The target is NA, a protein from Desulfovibrionaceae.

Target sequence: MGYRSDVGLALTQAAVQTLNEKMNALDKTSEAFAVITDFFAYADKHFEDTDSGSEVYLWEHLKWYEEFPDVGFIEHLLAELDWDDFLFIRIGEELEDIDTRGSFWDNPFDLGISRSIVISDPND

Starting nanobody, numbered sequentially: QVQLVESGGGLVQAGGSLRLSCAASGSISGNIVNGWYRQAPGKQRELVAVIVGDWLISYADSVEGRSTISSDNAKNTVYLQLSSLKPEDTAVYYCNARIIDREEGLEVNNYWGQGTQVTVSS

A model of the two together, with the target as the first chain:
């Protein structure tokens, strides 16, 4: 049983274009191609905004380990992108484990973080 | 263990068509990236087509417009329809499955069928 994270990634149209270029450059016979394309194809949510060309991906309850080819692909993508062309949010299992990168907070999907106080009645 | 069994190969006249099938059996845990490859005598194995979920699909230039890859997930079977066949298409055709399991970390298992011969006479 490994440490799990929720990961959101919002991209402007320019960033989507860069993503597509990097995917198209992958060796389609490689293990990395299979892992990376599967990861994006089976995101828990994926939306397009047709007006702006922006896209958002959400992956829930997954292992975000640097040695995984899909994680490495995204890390290299984000390092290449202009900071205002993406918003990346990873929330781990522990309260303080939040990793936020990029400045695309005005994304059309309202990708962001909210906080709340939760209580329950133990007798229900 | 996963086993892949190809079928549908044979001898066909140039201009003809064939439909290759690849049935996967055994214990499949994870998503599948399917591909068809071919190897002609004296040449290296080359990718013909690959299919990933609802994303698609890359075809080799040499078969684009003359081939269609598809899948039947209920039967764990992938198909390659070849049409307008040429003598250059003569090869052993291999089914490939790359099975990706993320349950206990990342596990990728690569499986190959034994191949089916396609021979196109002129």
């Amino acid at each position: 049983m490994g440490y799990r994270s929720d990961v959101g990634l919002a991209l402007t149209q320019a960033a989507v274009q860069t993503l597509n270029e990097k995917m198209n450059a992958l060796d389609k016979t490689s293990e990395a191609f299979a892992v990376i394309t599967d990861f994006f194809a089976y995101a828990d949510k994926h939306f397009e905004d047709t007006d702006s060309g922006s896209e958002v991906y959400l992956w829930e309850h997954l292992k975000w380990y640097e040695e995984f080819p899909d994680v490495g692909f995204i890390e290299h993508l984000l390092a290449e992108l202009d900071w205002d062309d993406f918003l990346f949010i990873r929330i781990g299992e522990e309260l303080e484990d939040i990793d936020t990168r990029g400045s695309f907070w005005d994304n059309p999907f309202d990708l962001g973080i909210s906080r709340s106080i939760v209580i329950s009645d133990p007798n229900d | 263990q996963v086993q892949l069994v190809e079928s549908g190969g044979g001898l066909v006249q140039a201009g003809g068509s064939l439909r290759l099938s690849c049935a996967a059996s055994g214990s499949i845990s994870g998503n599948i990236v399917n591909g068809w490859y071919r190897q002609a005598p004296g040449k290296q194995r080359e990718l013909v087509a690959v299919i990933v979920g609802d994303w698609l699909i890359s075809y080799a230039d040499s078969v684009e417009g003359r081939s269609t890859i598809s899948s039947d997930n209920a039967k764990n079977t992938v198909y390659l329809q070849l049409s307008s066949l040429k003598p250059e298409d003569t090869a052993v055709y291999y089914c490939n499955a790359r099975i990706i399991d993320r349950e206990e970390g990342l596990e990728v298992n690569n499986y190959w069928g034994q191949g089916t011969q396609v021979t196109v006479s002129s």

Every structure and outcome here is a computed prediction, not a laboratory measurement.

## Variant 1

Problem. In the binder's CDR3, R102 forms salt bridges with target D38 and D70, hydrogen-bonds to the V35 backbone and touches F39. Binder E104 grazes target M1 and K63. What do R102K and E104Y do?

Solution. Predicted affinity falls sharply, so the starting design stays. The binder adopts a different pose, with K102 meeting target Y42, D44 and E60, and Y104 finding no steady partner. Lysine probably cannot reproduce the network of arginine's branched head, though the changes are not tested separately.

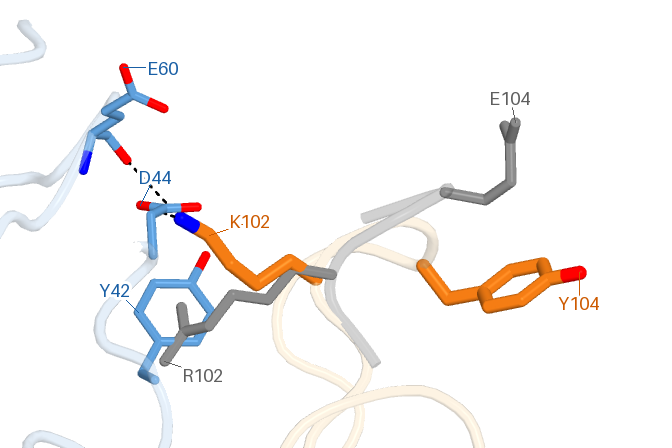
R102K and E104Y near target Y42, D44 and E60, with the old binder laid onto the new pose (old side chains gray, new orange, target blue). The close-ups each come from a single predicted structure, whose polar contacts are dashed; only those that persist from model to model count as bonds in the text.

## Variant 2

Problem. In CDR1, binder N31 hydrogen-bonds to target D38 and rests against Y42, which G53 in CDR2 only brushes. How do N31H and G53K fare?

Solution. They bring a predicted gain, and both are carried forward. H31 keeps the asparagine's contacts and K53 lies against target A41 and Y42, although binder W55 loses target F40. The surface added by lysine may explain the gain, but histidine could also contribute.

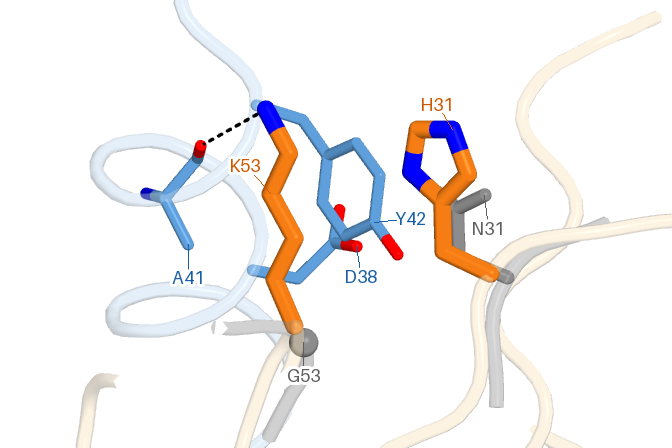
N31H and G53K beside target D38, A41 and Y42.

## Variant 3

Problem. In CDR3, binder R98 hydrogen-bonds to the backbone of target loop residues K28, T29 and S30 and touches A34. Binder R102 pairs with target D38 and D70. What follows from R98L with R102S?

Solution. Predicted affinity falls, and neither change is kept. Both new side chains hardly reach the target, and the arginines' hydrogen bonds and salt bridges disappear. Leaving two acidic target residues without their positive partner is a plausible cost, but this pair alone cannot apportion the loss.

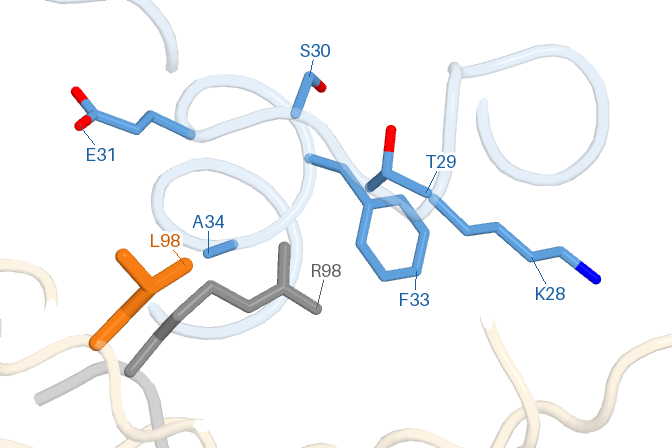
R98L beside target K28, T29, S30, E31 and A34.

## Variant 4

Problem. Binder R98 bonds to the target's K28–S30 loop, while L106 in CDR3 sits against target V35 and F68. What happens with R98K and L106I?

Solution. Predicted affinity is about the same, so the best design so far stands. I106 preserves leucine's contacts, as suits a similar hydrophobic side chain. K98 touches target A34 without bonding to the loop, which suggests those bonds add little net benefit.

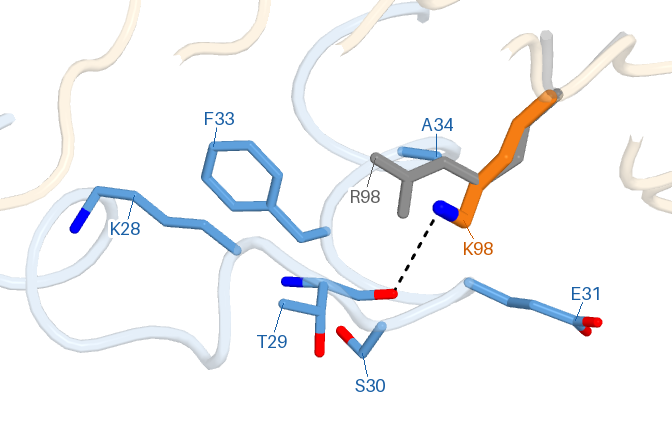
R98K with target K28, T29, S30 and A34.

## Variant 5

Problem. In CDR2, binder L56 touches target T37, and binder R98 again starts out bonded to the target loop. What is the effect of L56S and R98E?

Solution. There is no clear predicted gain or loss, and the pair is set aside. S56 only skims target A41, and E98 retains just A34. Even charge reversal seems tolerated at 98, although new contacts elsewhere, including binder I100 with target V35, may compensate.

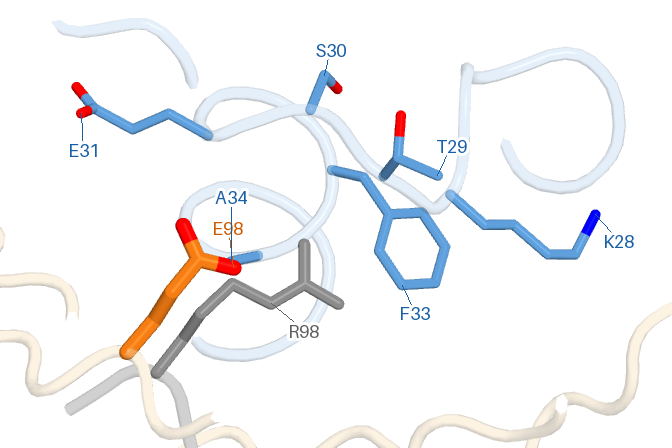
R98E near target K28, T29, S30 and A34.

## Variant 6

Problem. Binder W55 in CDR2 rests on A41 of a target helix. How does W55F compare?

Solution. Predicted affinity rises, and F55 joins the best design so far. Its ring touches target M23, T37 and F40 as well as A41, while binder L56 shifts from target T37 to M23 and F33. The smaller ring appears to fit this largely hydrophobic patch more closely than tryptophan does.

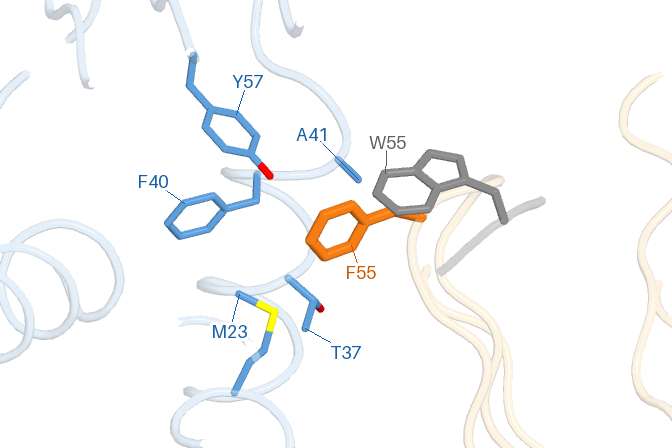
W55F among target M23, T37, F40, A41 and Y57.

## Variant 7

Problem. Binder V52 in CDR2 touches target T37, and I100 in CDR3 touches target A34 and D38. What do V52Y and I100V yield?

Solution. The predicted loss is large, and both are dropped. V100 keeps the same partners, while Y52 adds target A41, Y42 and a hydrogen bond to D38. However, binder V50 loses target F33, and binder K53 loses its contact and backbone hydrogen bond with target A41. The bulky tyrosine may gain its contacts by displacing its neighbours, though its effect is not isolated.

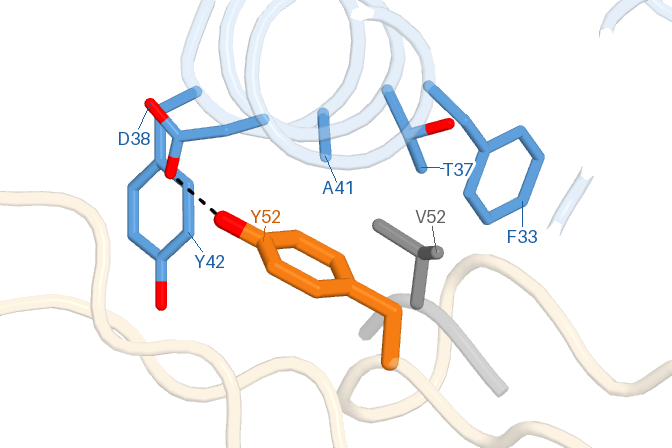
V52Y with target F33, T37, D38, A41 and Y42.

## Variant 8

Problem. Binder E104 makes only glancing contact with target K63. Does E104M alter the prediction?

Solution. Predicted affinity holds level, and E104 stays. Methionine likewise just grazes K63, so this position probably lies too far out for its charge to matter much.

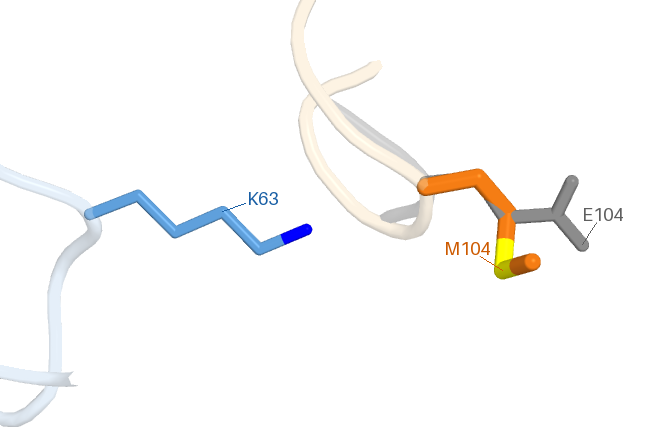
E104M near target K63.

## Variant 9

Problem. In CDR3, binder L106 lies against target V35 and F68, and binder V108 against target E31. What comes of L106K with V108G?

Solution. The result is a predicted loss, and the pair is discarded. K106 scarcely reaches target E31 and V35, G108 has no steady contact, and binder F55 loses target M23. Replacing two hydrophobic side chains with a charge and a flexible glycine probably loosens this edge of the interface.

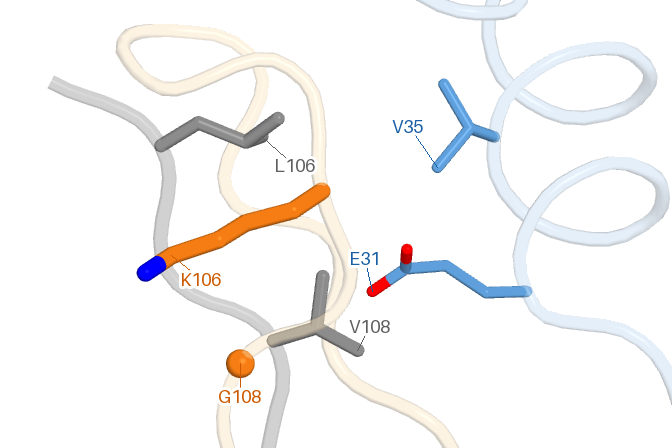
L106K and V108G near target E31 and V35, with the old binder laid onto the new pose.

## Variant 10

Problem. Binder E103 in CDR3 lightly brushes target K63. What does E103L do?

Solution. Predicted affinity hardly moves, so the change is not adopted. L103 only skims target R4 and apparently finds no hydrophobic surface to bury itself against.

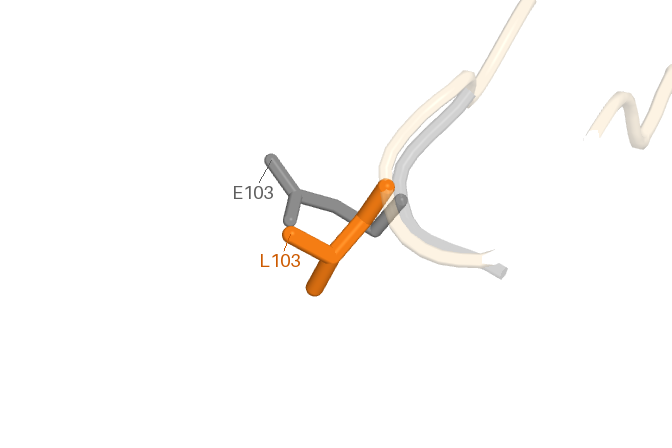
E103L, with no target residue close enough to draw.

## Variant 11

Problem. Binder R98 bonds to the target's K28–S30 backbone, and binder E103 grazes target K63. How do R98K and E103Y fare together?

Solution. The variant is about even in predicted affinity, and neither change is retained. K98 keeps the bond to target T29 and touches E31 and A34. Y103 hydrogen-bonds to target R4 through its own backbone, which does not require tyrosine. Both positions seem permissive.

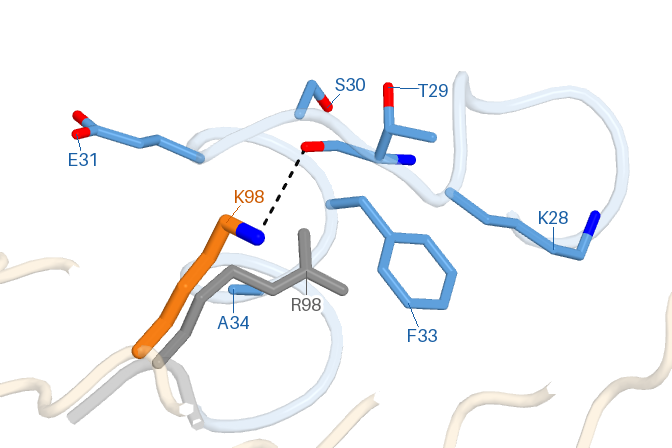
R98K beside target K28, T29, S30, E31 and A34.

## Variant 12

Problem. Besides bonding to the loop, binder R98 rests against target T29 and A34. What does R98L do alone?

Solution. Predicted affinity is essentially unchanged, and R98 remains. Leucine keeps only target A34, while binder I100 gains target V35 and the binder's E103 backbone bonds to target R4. The loop bonds look replaceable. This points to R102S as the likelier cause of the loss in variant 3, although that design still had W55.

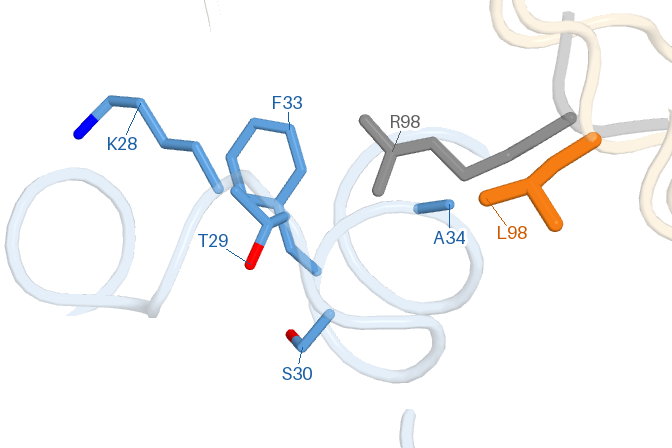
R98L with target K28, T29, S30, F33 and A34.

## Variant 13

Problem. Binder H31 hydrogen-bonds to target D38 and lies against D38 and Y42. What happens with H31W?

Solution. Predicted affinity falls, so H31 stays. Tryptophan keeps Y42 but loses D38. Binder K53 also parts from target A41, and binder L56 from target M23. Asparagine and histidine both bond to D38, so this site likely suits a compact polar side chain.

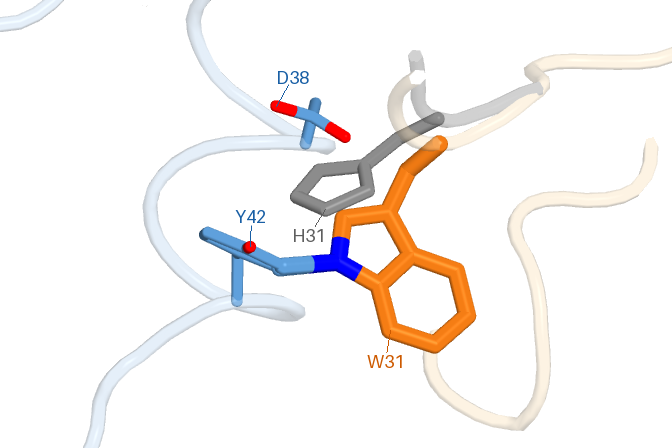
H31W beside target D38 and Y42.

## Variant 14

Problem. Binder G105 is just within reach of target K63 and F68, and binder L106 touches target V35 and F68. What is the effect of G105D and L106A?

Solution. Predicted affinity stays about level, leaving the best design so far in place. D105 forms a salt bridge with K63 and touches F68, while A106 retains only V35. The added contacts may offset what the shorter side chain gives up.

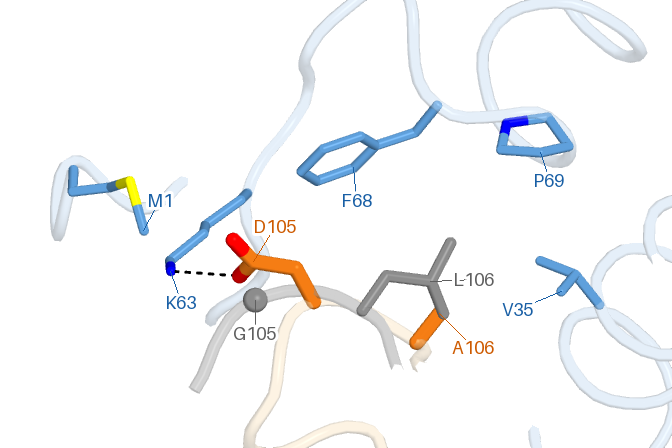
G105D and L106A among target M1, V35, K63, F68 and P69.

## Variant 15

Problem. Binder F55 contacts target M23, T37, F40 and A41, and binder L106 contacts target V35 and F68. What follows from F55Y with L106N?

Solution. Predicted affinity falls steeply, and both changes are rejected. Y55 keeps only A41, N106 keeps only F68, and binder L56 loses target M23 and F33. Each change brings a polar group to a mostly hydrophobic surface, where burial is probably costly. Either or both could be responsible.

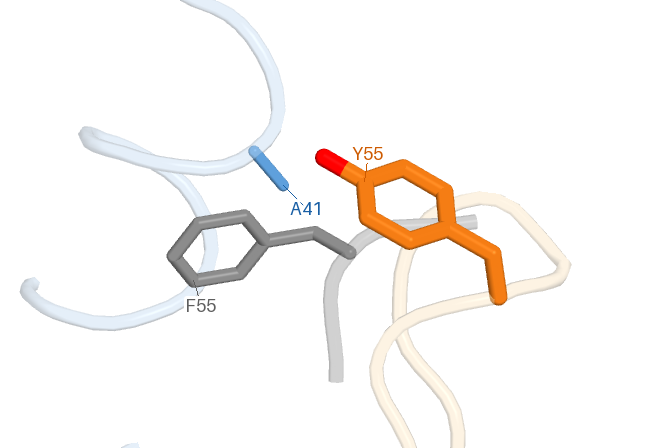
F55Y near target A41, with the old binder laid onto the new pose.

## Variant 16

Problem. Binder S58 in CDR2 touches target K28, and binder V108 touches target E31. What do S58G and V108F produce?

Solution. They produce a predicted loss and are not kept. G58 hardly reaches K28, F108 still touches E31, and binder F55 loses target M23, T37 and F40. A looser CDR2 or extra bulk in CDR3 may shift F55 off its patch.

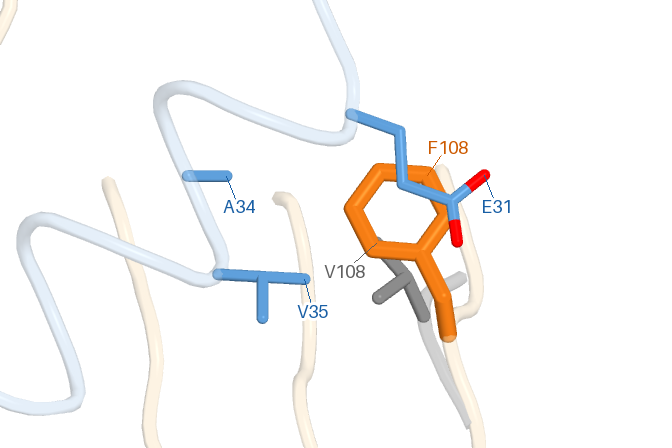
V108F beside target E31, A34 and V35.

## What the predictions favor

The best design overall is variant 6, which carries N31H, G53K and W55F. It shows a large predicted gain over the start, and its interface is modelled with confidence.

Final sequence: QVQLVESGGGLVQAGGSLRLSCAASGSISGHIVNGWYRQAPGKQRELVAVIVKDFLISYADSVEGRSTISSDNAKNTVYLQLSSLKPEDTAVYYCNARIIDREEGLEVNNYWGQGTQVTVSS

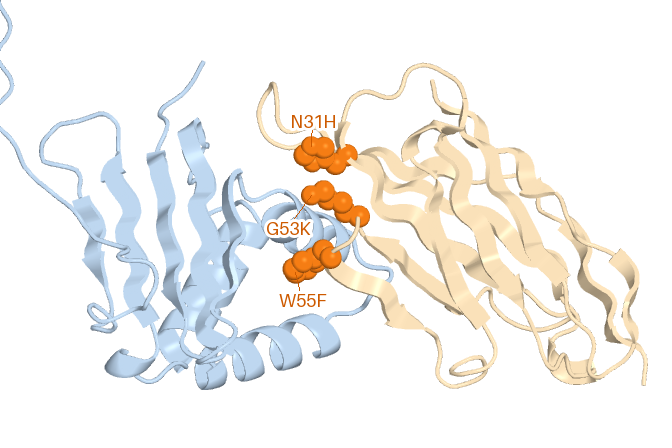
The final complex, with the target pale blue, the binder pale orange and the changed side chains as orange spheres.

The predictions favor a binder that covers the target helix from F33 to Y42. Phenylalanine at binder 55 suits the hydrophobic patch around target M23 and F40. Target D38 is best met by a compact hydrogen-bonding residue at binder 31 and arginine at 102, which also reaches target D70. Lysine at binder 53, a small hydrophobic residue at 52 and nonpolar side chains at 106 and 108 appear to support these contacts, though that evidence, like the evidence for 102, comes from paired changes.

Binder positions 98, 103 and 104 accept substitutions without a predicted gain. The predictions argue against bulky rings at 31 or 52, replacing R102, adding polarity at 55 and 106 together, and changes elsewhere that draw F55 away from its patch.